The target is a DUF1798 domain-containing protein from Staphylococcus.

Target sequence: MTDALQQKIHIELLDLLDDVKYELTELNAQKGLFINGPANQLLKRGMHMAYVQGQKQAIDNIMTIVEQQFEDQQFLELYDKFQNKITHRNHEETFNFAELNDIPRQFDNFLNQFYQLKGQYFIITHINTLIGDFHS

Starting minibinder: PPIDSPEGERIARRIIREALMRLMAIPEGRPEEARALLREAIEKARPYSTLVVAVLEIFLAFF

All structures and outcomes here are computed predictions, with no experimental measurement behind them.

## Step 1: F59M

Binder F59, in helix 3, becomes methionine. The starting design, our first reference, cannot be placed reliably on the target, so its contacts are unknown. The variant ranks about the same. It is just as hard to place, and F59 stays.

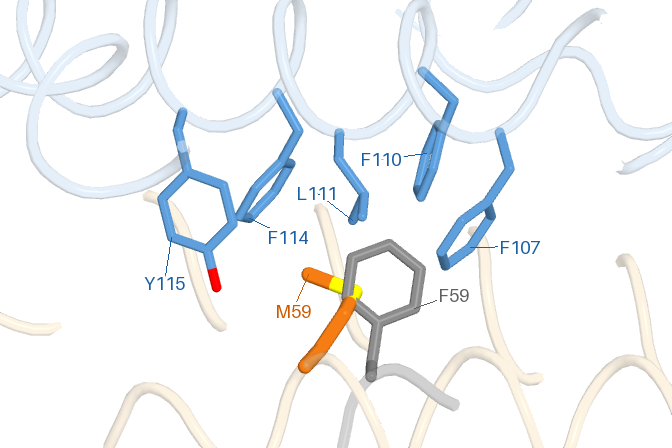
F59M near target F107, F110 and F114, with the old side chain gray, the new one orange and target residues blue. In every panel, a dashed line is a polar contact in that particular model; the description keeps to bonds found in a majority of the models.

## Step 2: E28M/F62I

Binder loop residue E28 and helix 3 residue F62 change together, again without known contacts. The pair ranks higher and becomes the reference. M28 lies against target H48, Y51, Y115 and K118, and I62 against target L43, M47 and Y115. Methionine probably suits these aromatic surroundings better than charged glutamate, though either substitution could be responsible.

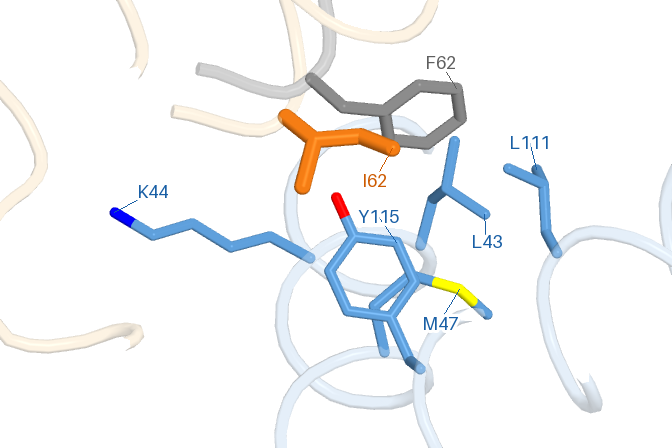
F62I beside target L43, M47 and Y115.

## Step 3: I16L/G29E

I16, in helix 1, touches target F97; loop residue G29 has no lasting contact. This variant ranks higher, and both substitutions carry forward. L16 meets target A98, while E29 touches target F122 and hydrogen-bonds to target Y51, as the M28 backbone now does. Binder R17 gains a salt bridge to target E99. These polar links may help, but the substitutions' effects cannot be separated.

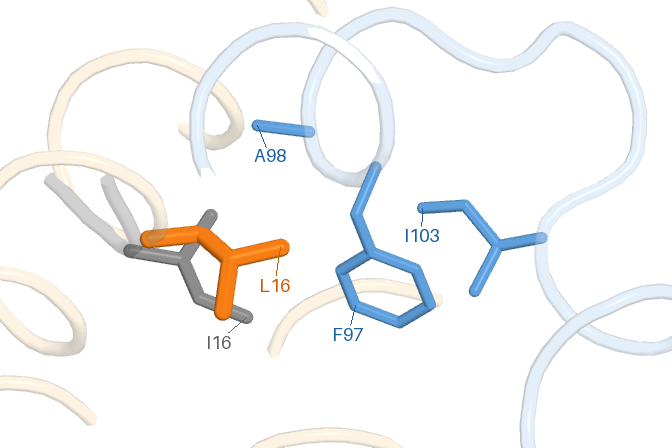
I16L with target F97, A98 and I103.

## Step 4: M24Q

Glutamine replaces M24, which sits in helix 1 among target N90, F114, L117, K118 and Y121. The design ranks lower. Q24 keeps those neighbours and hydrogen-bonds to N90 and the target backbone. Burying an amide strips away its water, a cost the new bonds probably fail to repay.

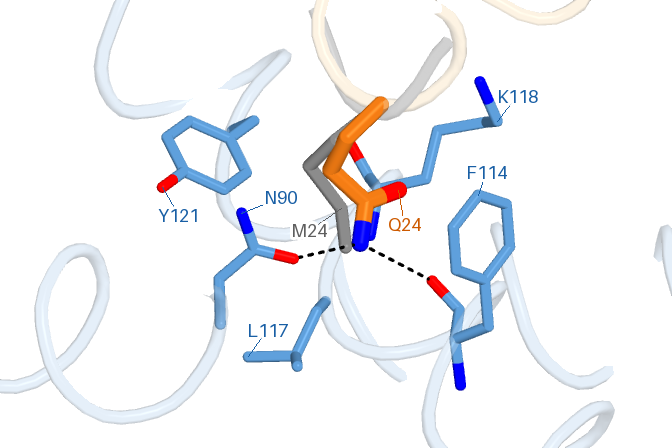
M24Q among target N90, F114, K118 and Y121.

## Step 5: P27I/I62V

Loop residue P27 rests on target F122, and I62 on target L43, M47, L111 and Y115. With both replaced, the design ranks far lower. I27 only grazes target K118, V62 retains just L43 and M47, and the loop's hydrogen bonds to target Y51 disappear. Lost proline rigidity, valine's shorter reach or both may be responsible.

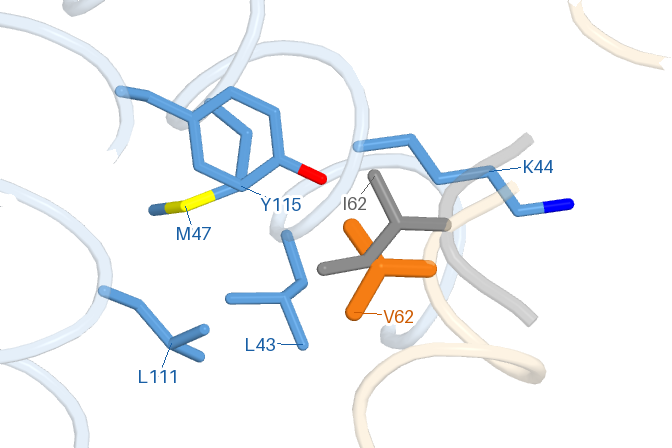
I62V facing target L43, M47, L111 and Y115.

## Step 6: L23M/I62K

L23, in helix 1, touches target F114 and hydrogen-bonds through its backbone to target K118; I62 occupies the patch around target M47. The variant ranks far lower and has no reliable placement. Charged lysine on a nonpolar patch is a plausible cause, although L23M may contribute.

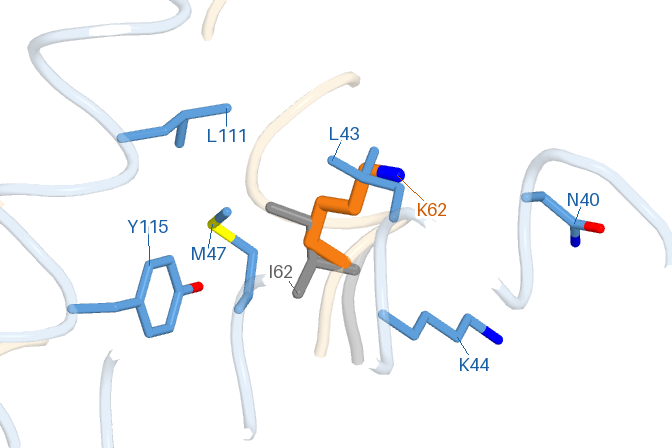
I62K, overlaid on the reference pose, near target L43, K44 and M47.

## Step 7: A25P

Proline replaces A25, a loop residue with no persistent target contact. The result ranks higher and becomes the reference. P25 only brushes target Y121, while binder F63 gains contact with target K118. Proline restricts the backbone, so it may hold the loop in a favourable shape.

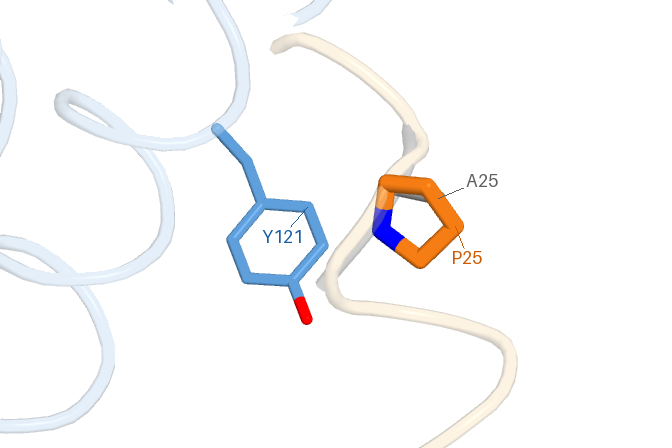
A25P next to target Y121.

## Step 8: L16Y

L16, resting on target A98, becomes tyrosine. This ranks lower. Y16 adds contact with target F97, but binder L20 loses it, and binder R13 lets go of target L100 and I103. The larger ring seems to gain contact at its neighbours' expense.

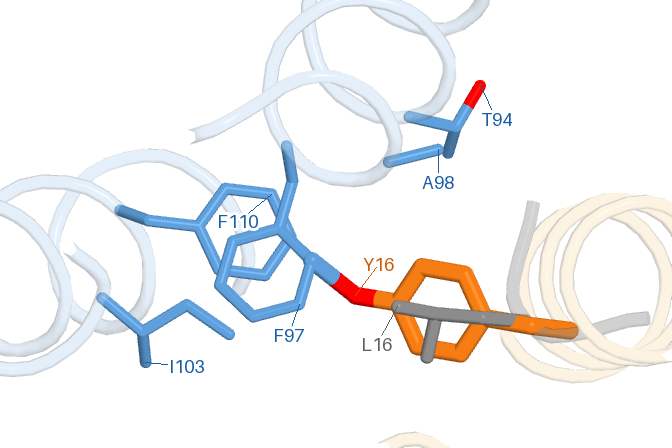
L16Y alongside target F97, A98 and I103.

## Step 9: F63Y

The binder's terminal F63, touching target Y115 and K118, gains a hydroxyl. Tyrosine ranks higher and is kept. Y63 leaves K118 but stays against Y115 and hydrogen-bonds to it, which probably accounts for the gain.

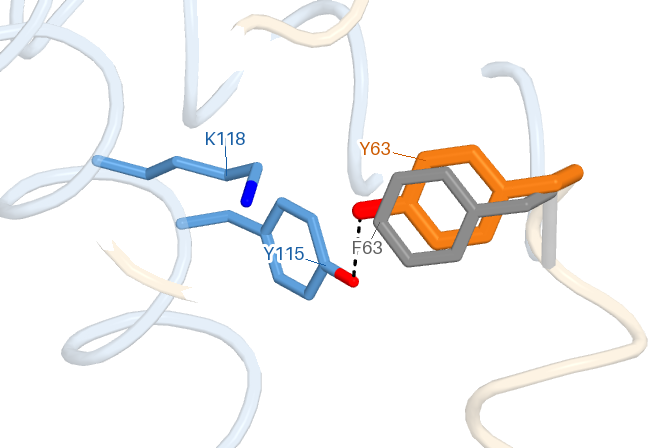
F63Y with target Y115 and K118.

## Step 10: L23S

Serine replaces L23, whose side chain meets target F114 and whose backbone bonds to target K118. The variant ranks lower. The backbone bond survives, but the F114 contact goes, as does Y63's bond to target Y115. Leucine's nonpolar bulk therefore appears to matter.

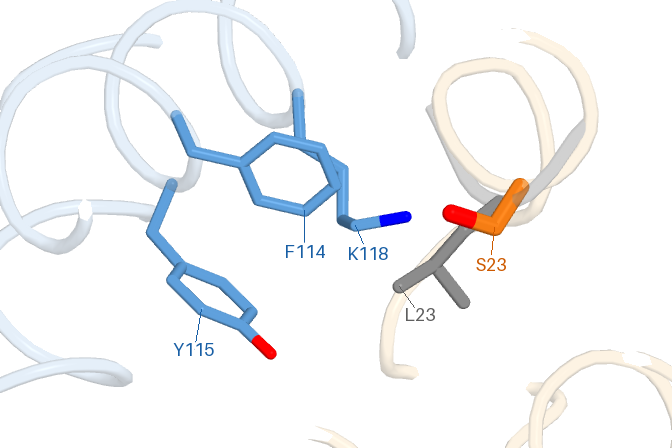
L23S near target F114, Y115 and K118.

## Step 11: E29L/I58V

E29 hydrogen-bonds to target Y51, and I58, in helix 3, touches target F107. The ranking is essentially unchanged, so the reference stands. L29 makes no lasting contact, while V58 still reaches F107. The E29 bond may be dispensable, unless the two effects cancel.

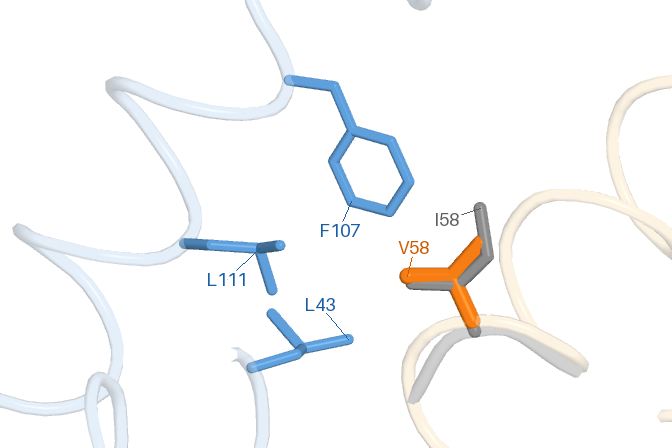
I58V beside target L43, F107 and L111.

## Step 12: P27Y/M28S

P27 touches target F122, while M28 nestles among target H48, Y51, Y115 and K118. This pair ranks far lower. No dependable pose remains to inspect, but the loop plausibly suffers from losing both a rigid residue and a long anchoring side chain.

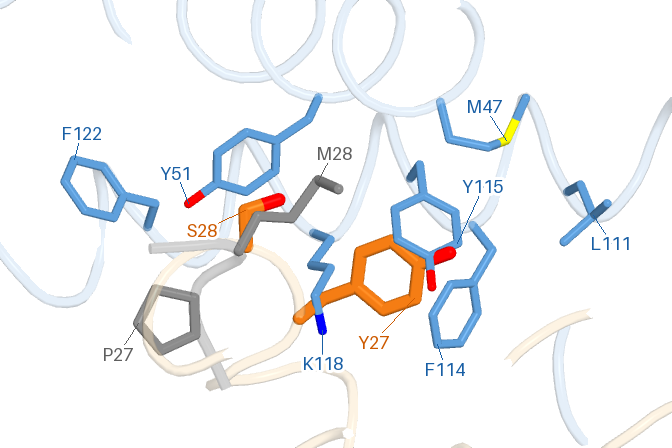
P27Y/M28S, overlaid on the reference pose, with target Y51, Y115, K118 and F122.

## Step 13: M28I/F59L

M28 sits by target Y51, and F59 spans target F107, F110, L111, F114 and Y115. Although both replacements are hydrophobic, the design ranks far lower. I28 lacks the backbone bond to Y51, and L59 reaches only F107. Shape and size probably matter here, though the loss cannot be assigned to one position.

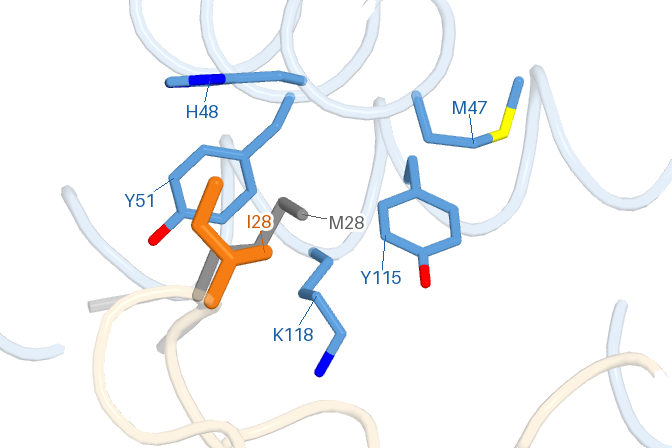
M28I among target H48, Y51, Y115 and K118.

## Step 14: M24F/I58V

M24 contacts target N90, F114, L117, K118 and Y121, and I58 contacts target F107. The combination ranks higher and becomes the reference. Both positions keep their partners, and the F24 backbone hydrogen-bonds to K118. Since I58V was part of a neutral pair in step 11, better filling by the ring is the likelier explanation, but M24F is not tested alone.

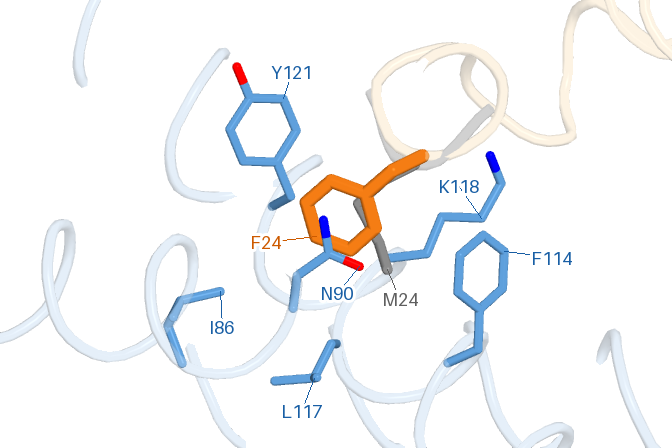
M24F surrounded by target N90, F114, L117, K118 and Y121.

## Step 15: L51F

Binder L51, in helix 3 against target I103, becomes phenylalanine. The two designs rank about level, and leucine stays. F51 also reaches target P104, but binder R13 trades away some contacts, perhaps offsetting any benefit.

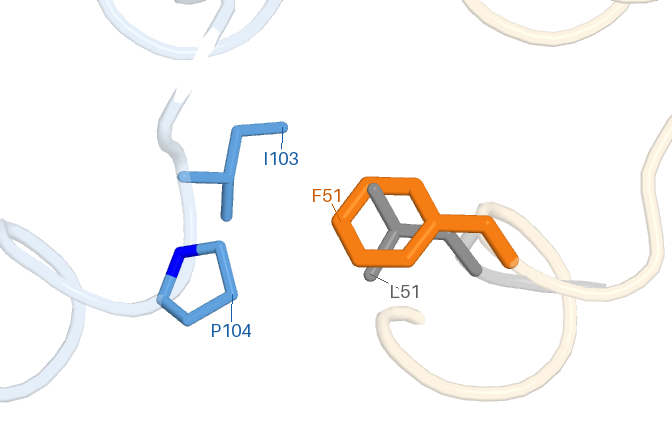
L51F by target I103 and P104.

## Step 16: R17L/L51V

R17, in helix 1, lies along target F95 and A98 and forms a salt bridge with target E99; binder L51 touches target I103. The ranking hardly moves, and neither substitution is kept. L17 loses the bridge but adds target T94, while V51 has no stable contact. Neither the bridge nor L51's contact seems essential.

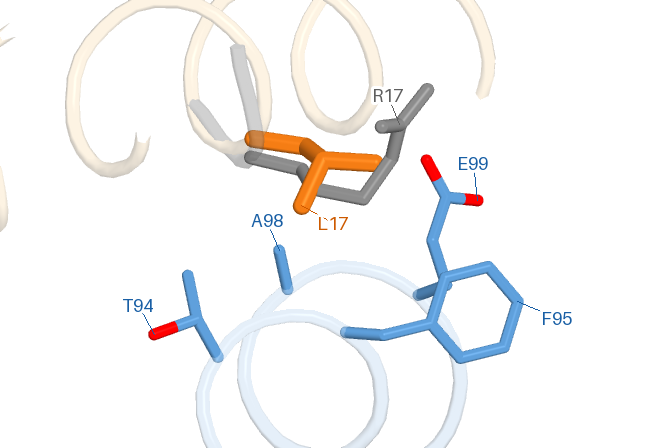
R17L facing target T94, F95, A98 and E99.

## Step 17: Y63E

Glutamate replaces Y63, which touches and hydrogen-bonds to target Y115. It ranks on a par with the reference, which is retained. E63 preserves both interactions and adds a salt bridge to target K118. Hydrogen bonding may matter more here than an aromatic ring.

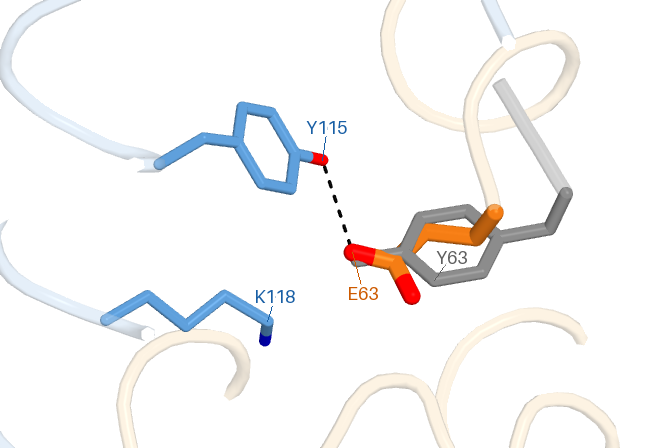
Y63E beside target Y115 and K118.

## Step 18: F24V/V58L

F24 occupies the site lined by target N90, F114, L117, K118 and Y121, and V58 touches target F107. The variant ranks far lower. V24 loses both the contact and the backbone bond with K118, while L58 still meets F107. Valine probably underfills the site, though V58L may add to the loss.

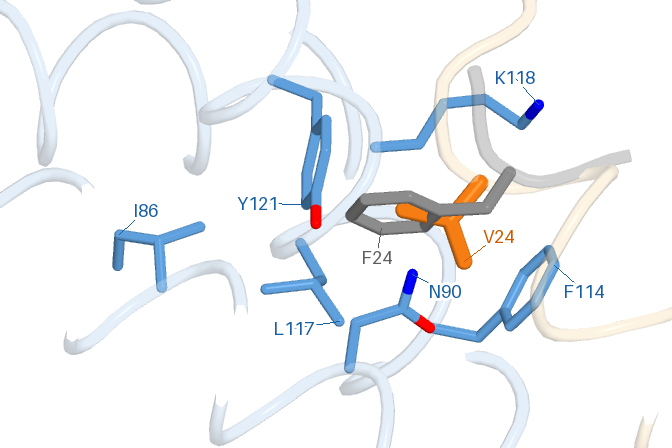
F24V among target N90, F114, L117, K118 and Y121.

## What the predictions favor

The best design overall comes from step 14. It carries I16L/M24F/A25P/E28M/G29E/I58V/F62I/F63Y, ranks far higher than the start and has a confidently predicted interface.

Final sequence: PPIDSPEGERIARRILREALMRLFPIPMERPEEARALLREAIEKARPYSTLVVAVLEVFLAIY

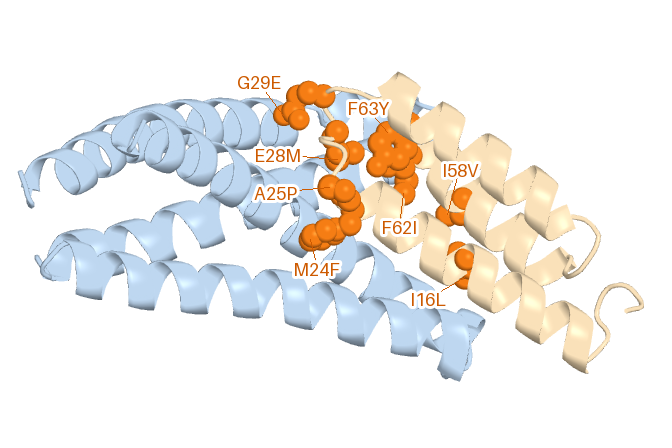
The final complex, with the target pale blue, the binder pale orange and side chains that differ from the start as orange spheres.

The predictions favor well-fitted hydrophobic side chains at the heart of the interface. These are binder L23 and F24 by target F114, M28 between target Y51 and Y115, F59 across the surface from target F107 to Y115, and I62 on target L43 and M47. The case for binder positions 28, 59 and 62 rests on contacts and paired substitutions.

Around them, the favored binder has prolines at 25 and 27, backbone hydrogen bonds to target Y51 and K118, and tyrosine or glutamate at 63 to bond with target Y115. Binder positions 17, 29 and 51 appear more tolerant.

The predictions argue against polar side chains at binder positions 23, 24, 28 and 62, smaller ones at 24, 59 and 62, branching at 28, and a bulky tyrosine at 16. Extra hydrogen bonds or contacts do not by themselves improve predicted binding.